Engineer: The target is a PadR-type transcription regulator, and the starting design is a 72-residue minibinder. How does it sit?

Target: MKPNRELPRTPLALAVMNLLMERPMHPYEMKSTMKERGHDQVIRIKGGSIYDTVERLEAGGFIKSQETSREGRRPERTVYSITEAGRDEITGWLAELLTQPLSEYPRFAAALAFMAALDKDEVARLLKTRIALLDSQIAGADKQLKNFLGMGLPRLFLVEGEYAVAMKRAELEWVRSLVDDIQSGKLWITKEQMKAVGDAFESGKEGGDSG

Starting binder: SLKELKKKFKKYLESGSKEDKNDFRDAFLALINDDDDDDTDDEKEAKRQFGAGFNASFNRFAENAGLDKAAQ

In silico complex, binder last:
């Protein structure tokens, strides 16, 4: 029974449980409600995975079917309700996410780790394109944030979007400084400098071999 | 409109009823899904993201506000 507490805490699982906090639903209703409310714009929902998620949540005791008989049961039409364990799981998961700065592993960070495989002028050119795209995205987000605030909506309900814009802005400023460093010659090393570093490693490796 | 949306939100806060919550949510979703031909692709994407984030946060706030729970 302990393995149930180690089920993956996916965004889709969170969405399903939040819907069931409102009322019991069958998976067909869950899917259509998520689409209607735009949840699929914030949380990636891949095709048939909602049924897998519901199955896992039920196996974990976080939700339960309201039917006790298997005769005539169809998964897409079975009504589920959240359990007390499911209610506790949502609270515990949110507390963990708000407390623990977990690794996100963005694709861009991976690209930065390997960008030395490209010529420095090519990297600078590609990053300048990224800057232009980020500028446009930030401008669009700034416009919509002003529109929503102008509607008089409480800021509390816009905080997730504010965070997303703040992160794009921080990335933009950092990438601009990186391009400056590349173009000024502060970041990239020449073949001559690479040879000097390699010669230094051979000297240090000489010492390391003795250990 | 903005004025109507504010009115529905205030009505929900005063009543705490699920009907007024749903009325406000439906009005907000209609506003979010009303595409403006003048918007760029990035502006449309931002509108969707803010709208979805708002909807998630609003439903959680309404549940935590506990208007029905506070009456118990």
């Amino acid at each position: 029974m302990k393995p149930n507490r180690e089920l993956p805490r996916t965004p889709l699982a969170l969405a399903v449980m939040n819907l069931l906090m409102e009322r019991p639903m069958h998976p067909y209703e869950m899917k259509s409600t998520m689409k209607e409310r735009g949840h699929d714009q914030v949380i990636r929902i891949k095709g048939g995975s909602i049924y897998d998620t519901v199955e896992r949540l039920e196996a974990g005791g976080f939700i339960k079917s309201q039917e006790t008989s298997r005769e005539g049961r169809r998964p897409e039409r079975t009504v589920y309700s959240i359990t007390e364990a499911g209610r506790d799981e949502i609270t515990g998961w949110l507390a963990e996410l708000l407390t623990q700065p977990l690794s996100e592993y963005p694709r861009f960070a991976a690209a930065l780790a390997f960008m030395a495989a490209l010529d420095k002028d090519e990297v600078a050119r590609l990053l300048k394109t990224r800057i232009a795209l980020l500028d446009s995205q930030i401008a669009g987000a700034d416009k919509q944030l002003k529109n929503f605030l102008g509607m008089g909506l409480p800021r509390l309900f816009l905080v997730e979007g504010e965070y997303a814009v703040a992160m794009k802005r921080a990335e933009l400023e950092w990438v601009r400084s990186l391009v400056d460093d590349i173009q000024s010659g502060k970041l990239w090393i020449t073949k001559e400098q690479m040879k000097a570093v390699g010669d230094a490693f051979e000297s240090g490796k000489e010492g390391g071999d003795s250990g | 409109s903005l004025k109507e949306l504010k009115k529905k939100f205030k009505k929900y806060l005063e009543s705490g009823s699920k009907e007024d919550k749903n009325d406000f949510r439906d009005a907000f979703l209609a506003l979010i899904n009303d595409d403006d031909d003048d918007d760029t692709d990035d502006e449309k994407e931002a509108k969707r993201q803010f709208g979805a984030g708002f909807n998630a946060s609003f439903n959680r706030f309404a549940e935590n506000a506990g208007l029905d729970k506070a009456a118990q």

Analyst: All structures and outcomes here are computed, with no experimental measurement. The binder's third helix supplies most of the interface. Its Phe50, Phe54, Phe58 and Phe61 cover a hydrophobic stretch of the target that includes Leu145, Phe148, Leu153 and Phe157. Binder Asp39 and Glu43 pair with target Lys143, while the first two helices lean on target Met151, Pro154 and Phe148.

Engineer: What does Glu43Gln do in the binder's third helix?

Analyst: Predicted affinity decreases. Glu43 lies against target Gly140, forms a salt bridge with Lys143 and has a backbone hydrogen bond to Gln144. The mutant cannot be placed reliably. Glutamine keeps the size but drops the charge, so the salt bridge probably matters.

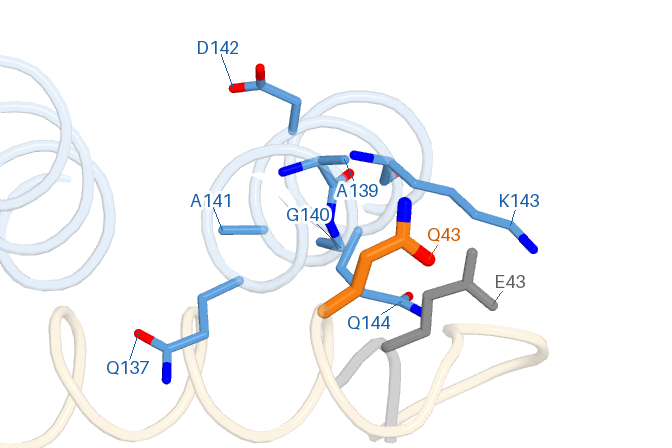
Glu43Gln overlaid on the earlier pose near target Gly140, Lys143 and Gln144, with the old side chain gray, the new one orange and target residues blue. Each close-up shows one of several predicted models, with close polar atoms joined by dashes; the text counts only contacts that most of the models share.

Engineer: And Lys6Met/Phe58Tyr?

Analyst: The pair underperforms in silico. In the incumbent, the best design so far, Lys6 rests on target Met151 and Phe58 on target Phe157. The mutant's binding mode is uncertain, so neither the lost charge nor the added hydroxyl can be singled out.

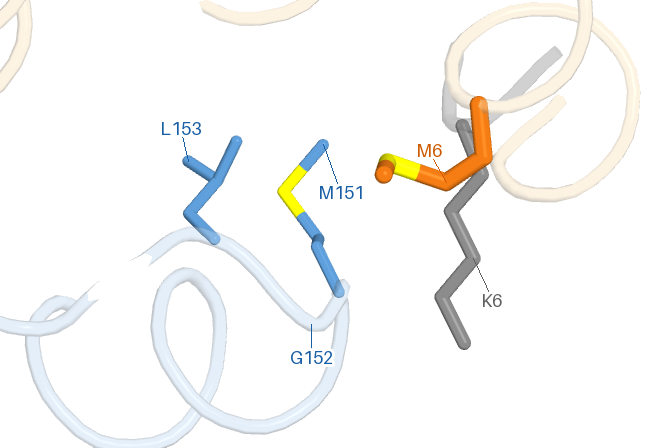
Lys6Met beside target Met151, Gly152 and Leu153.

Engineer: What about Glu43Lys/Ala52Phe?

Analyst: It is predicted to be deleterious, and no dependable pose emerges. Lysine would put a positive charge beside target Lys143. Phenylalanine adds bulk where Ala52 only grazes target Arg37, Gly38 and Val42. Either could be responsible.

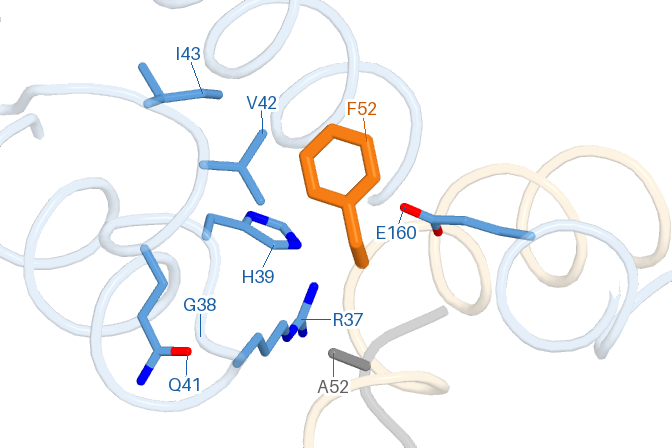
Ala52Phe among target Arg37, Gly38 and Val42.

Engineer: How does Glu63Ala fare, late in the third helix?

Analyst: It is predicted to be neutral, so the incumbent stays. Glu63 only brushes target Met21, and alanine makes no lasting contact. Binder Arg25 gains a salt bridge to target Glu36, without net benefit.

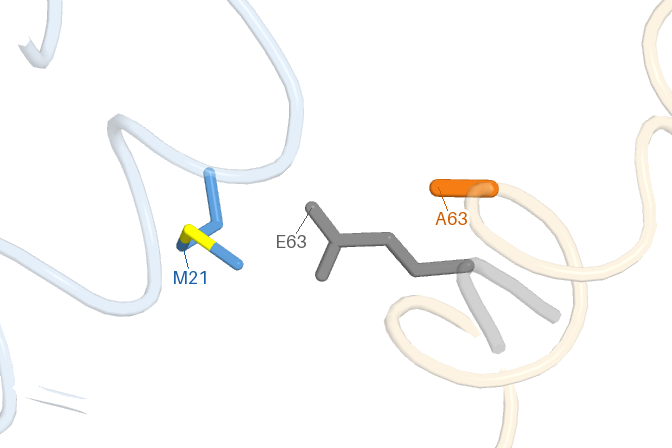
Glu63Ala next to target Met21.

Engineer: Next is Phe50Leu/Asp68Leu.

Analyst: It ties with the incumbent by the score and is not kept. Leu50 retains target Leu145, Phe148 and Gly161, trading Ala141 and Val165 for Gln144. Position 68, in the binder's tail, has no stable contact either way. An aromatic ring seems dispensable at 50.

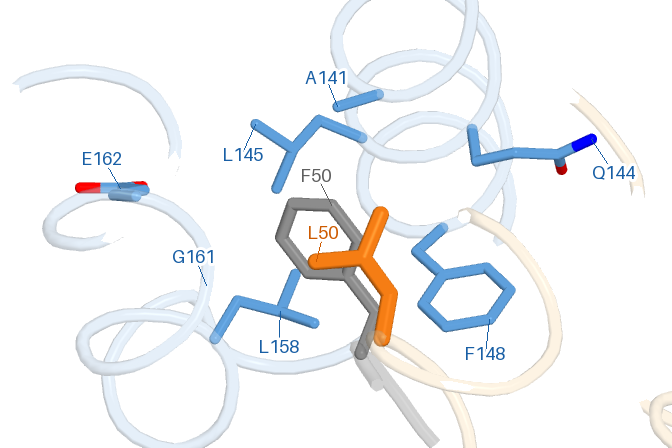
Phe50Leu amid target Gln144, Leu145, Phe148 and Gly161.

Engineer: Does Asn55Ser change anything?

Analyst: Predicted affinity is about unchanged, and the incumbent stands. Asn55 lies against target Arg37, but the mutant's placement is too uncertain to say what the shorter serine does.

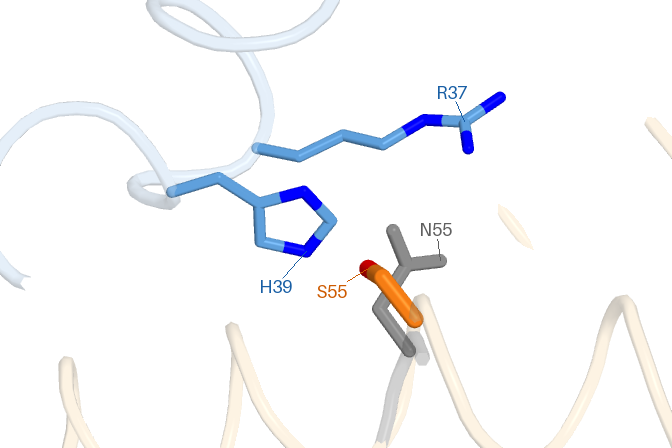
Asn55Ser near target Arg37 and His39.

Engineer: What comes of Phe9Trp/Ala56Ile, in the first and third helices?

Analyst: It outperforms the starting design in silico and becomes the incumbent. Trp9 keeps phenylalanine's contact with target Pro154 and adds Leu153. Ala56 hardly reaches target His39, whereas Ile56 settles against His39 and Val42. Binder Phe54 also gains a backbone hydrogen bond with target Phe157. Both larger side chains plausibly fill spare room, though their shares cannot be separated.

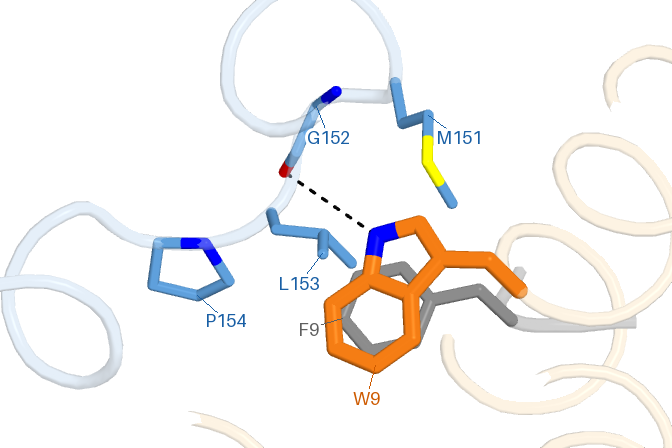
Phe9Trp by target Leu153 and Pro154, with the old binder overlaid on the new pose.

Engineer: On that background, what about Phe24Tyr/Phe61Ile?

Analyst: It is inferior by the score. Position 24 still only skims target Leu153, and Ile61 still meets Leu156 and Phe157, so the local contacts explain little. Elsewhere, binder Trp9 loses target Pro154 and the Phe54 backbone hydrogen bond disappears, which may contribute.

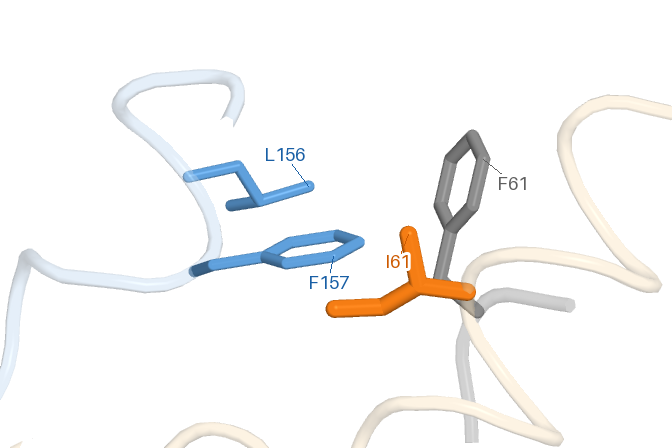
Phe61Ile against target Leu156 and Phe157.

Engineer: And Asn59Asp alone?

Analyst: The predicted effect is neutral, and it is not carried forward. Asn59 rests against target Arg37. Aspartate makes that a salt bridge but also sits near the target's negative Glu22, so attraction and repulsion may cancel.

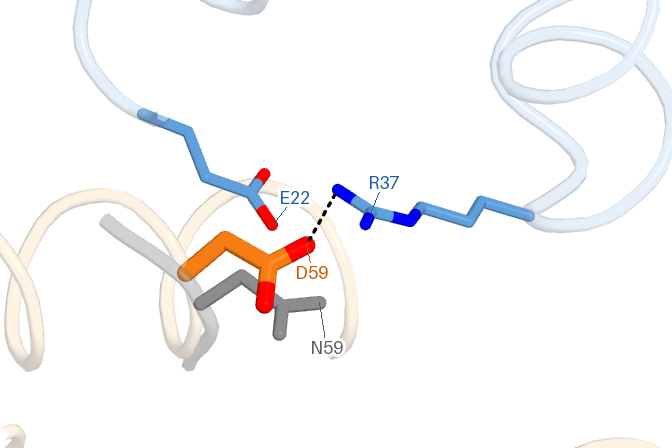
Asn59Asp with target Glu22 and Arg37.

Engineer: How does Leu5Gln/Arg48Tyr compare?

Analyst: Predicted affinity falls. Leu5 covers target Met151, which the polar glutamine scarcely touches. Tyr48 lies more fully against target Gln41 than arginine does, but binder Glu43 loses target Gly140 and the Phe54 backbone hydrogen bond goes. Uncovering the hydrophobic methionine is one plausible cost.

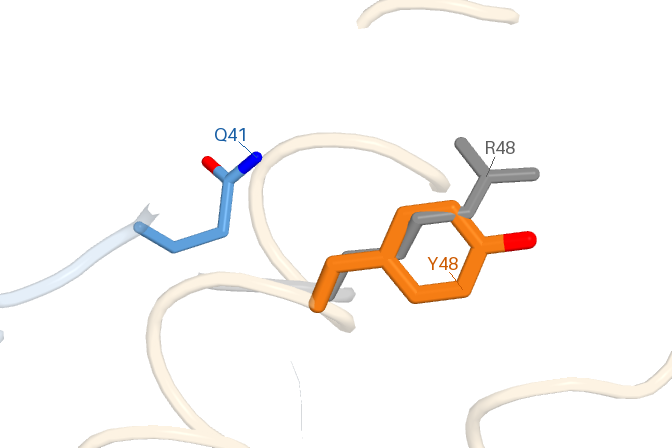
Arg48Tyr beside target Gln41.

Engineer: What does Glu43Ile give?

Analyst: It underperforms the incumbent in silico, with no trustworthy pose. Isoleucine cannot replace the glutamate's salt bridge to target Lys143. As with glutamine, this points to a need for negative charge.

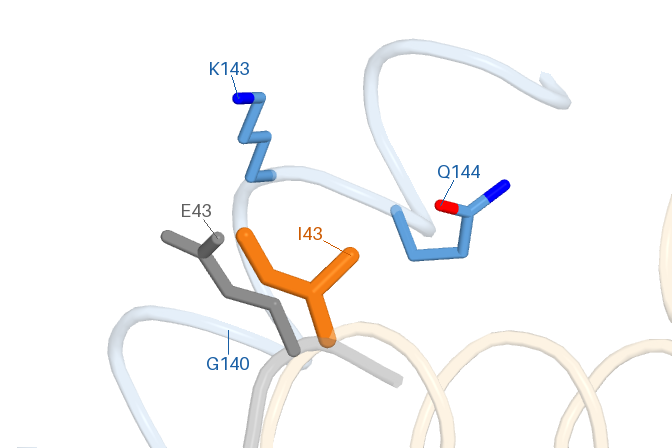
Glu43Ile near target Gly140, Lys143 and Gln144.

Engineer: Then Phe50Ile/Arg60His, both in the third helix?

Analyst: It is far superior by the score and takes over as incumbent. Ile50 holds target Ala141, Leu145 and Phe148 while giving up Leu158, Gly161 and Val165. Arg60 hydrogen-bonds to target Asn18 and rests on Met21; His60 instead lies against Asn18 and Glu22, hydrogen-bonding to the latter. Binder Phe24 also closes onto target Leu153. The smaller side chains may let the helices seat better, but neither substitution is isolated. The Phe54 backbone hydrogen bond is lost here too, so it appears inessential.

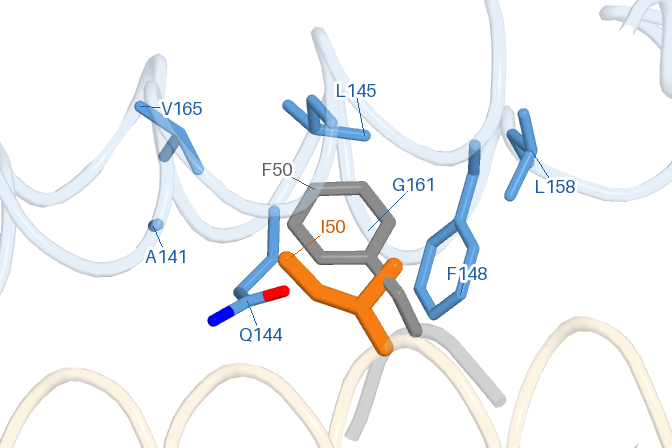
Phe50Ile among target Ala141, Leu145, Phe148 and Leu158.

Engineer: What happens with Asp39Glu/Asn59Asp?

Analyst: The combination is predicted to be deleterious. In the loop before the third helix, the longer Glu39 swaps aspartate's salt bridge with target Lys143 for a hydrogen bond to Gln144. Asp59 again pairs with target Arg37, and the binder's first helix loses contacts with target Asn147, Met151 and Gly152. Since Asn59Asp alone is neutral on the previous incumbent, Asp39Glu is the likelier cause.

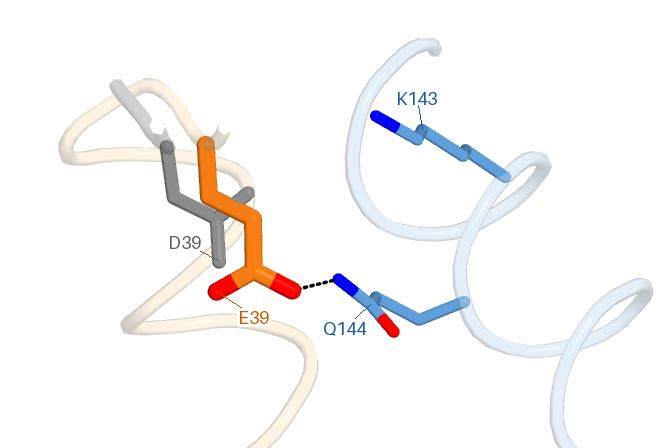
Asp39Glu beside target Lys143 and Gln144.

Engineer: And Lys47Tyr/Ala52Leu?

Analyst: Predicted affinity decreases sharply. Lys47 lies along target Gln144, and Ala52 now fits against Gly38 and Gln41. The mutant has no reliable placement. Crowding at 52 would also fit the result with phenylalanine there, but both mutants carry a second substitution.

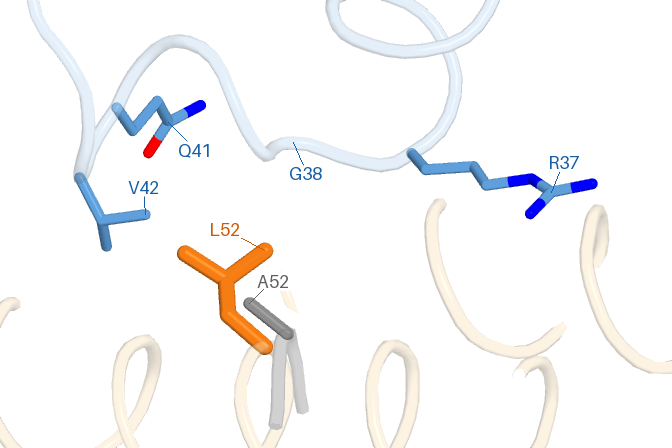
Ala52Leu near target Arg37, Gly38, Gln41 and Val42.

Engineer: How about Asp42Glu/Phe54Glu?

Analyst: It is far inferior by the score, and its pose is unresolved. Asp42 hydrogen-bonds to target Ser136 and touches Gln137, while Phe54 nestles against Leu153, Phe157 and Leu158. A charge in that hydrophobic patch is probably costly, though lengthening residue 42 may hurt too.

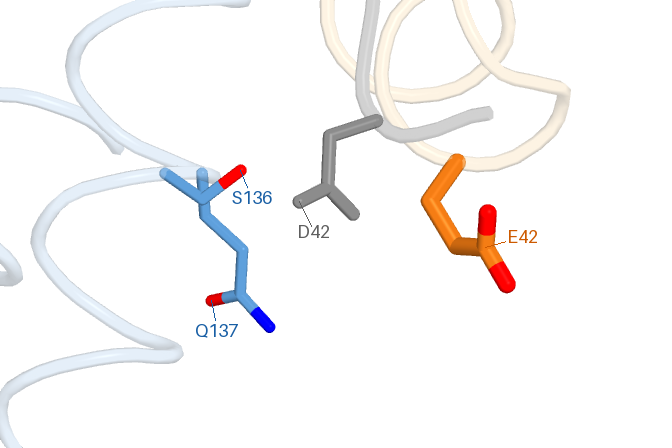
Asp42Glu overlaid on the earlier pose beside target Ser136 and Gln137.

Engineer: What is the result for Glu43Asp/His60Phe?

Analyst: It underperforms in silico. Asp43 keeps the salt bridge to target Lys143 but loses the packing against it and the backbone hydrogen bond to Gln144. Phe60 touches target Leu14, Asn18 and Ile90, but cannot supply histidine's hydrogen bond to Glu22. Binder Trp9 also loses its hydrogen bond to the target's Gly152 backbone. Either substitution could account for the decline.

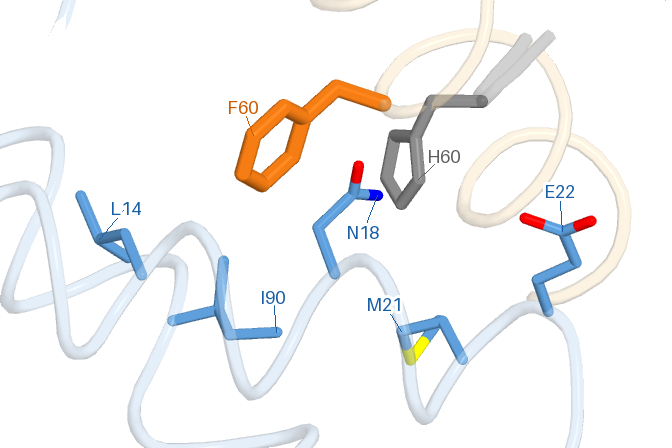
His60Phe among target Leu14, Asn18, Glu22 and Ile90.

Engineer: And Leu31Tyr, in the second helix?

Analyst: It is predicted to be beneficial and becomes the incumbent. Leu31 only grazes target Phe148, whereas the longer, aromatic tyrosine rests against it. Binder Ile32 also gains contact with Phe148, and binder Ala46 with target Gln144. Fuller burial of Phe148 likely explains the gain.

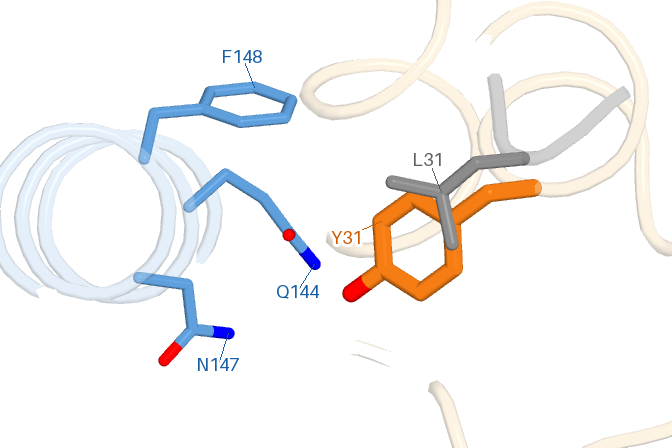
Leu31Tyr by target Gln144, Asn147 and Phe148.

Engineer: Which design comes out best overall?

Analyst: The one carrying Phe9Trp/Leu31Tyr/Phe50Ile/Ala56Ile/Arg60His. It is far superior to the start by the score, and its interface is predicted with confidence.

Final binder: SLKELKKKWKKYLESGSKEDKNDFRDAFLAYINDDDDDDTDDEKEAKRQIGAGFNISFNHFAENAGLDKAAQ

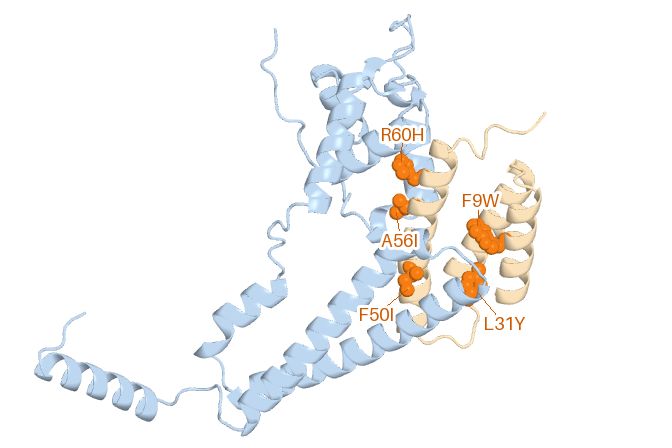
The final complex, with the target pale blue, the binder pale orange and side chains that differ from the start as orange spheres.

Engineer: So what does this target want from a binder?

Analyst: The predictions favor close hydrophobic cover with well-placed polar contacts around it. Target Phe148 takes binder Phe28, Tyr31, Ile32 and the aliphatic Ile50. The target's stretch from Met151 to Leu158 takes Leu5 and aromatic side chains at 9, 24, 54, 58 and 61, while binder Ile56 covers target His39 and Val42.

For the polar contacts, they favor binder Asp39 and Glu43 against target Lys143, Asp42 at target Ser136, and His60 at target Glu22. Length seems to matter along with charge.

The clearest thing to avoid is removing the negative charge at binder position 43. On the weaker evidence of paired substitutions, the predictions also disfavor polar or charged residues at 5 and 54, bulk at 52, and changing the length of the acids at 39, 42 and 43.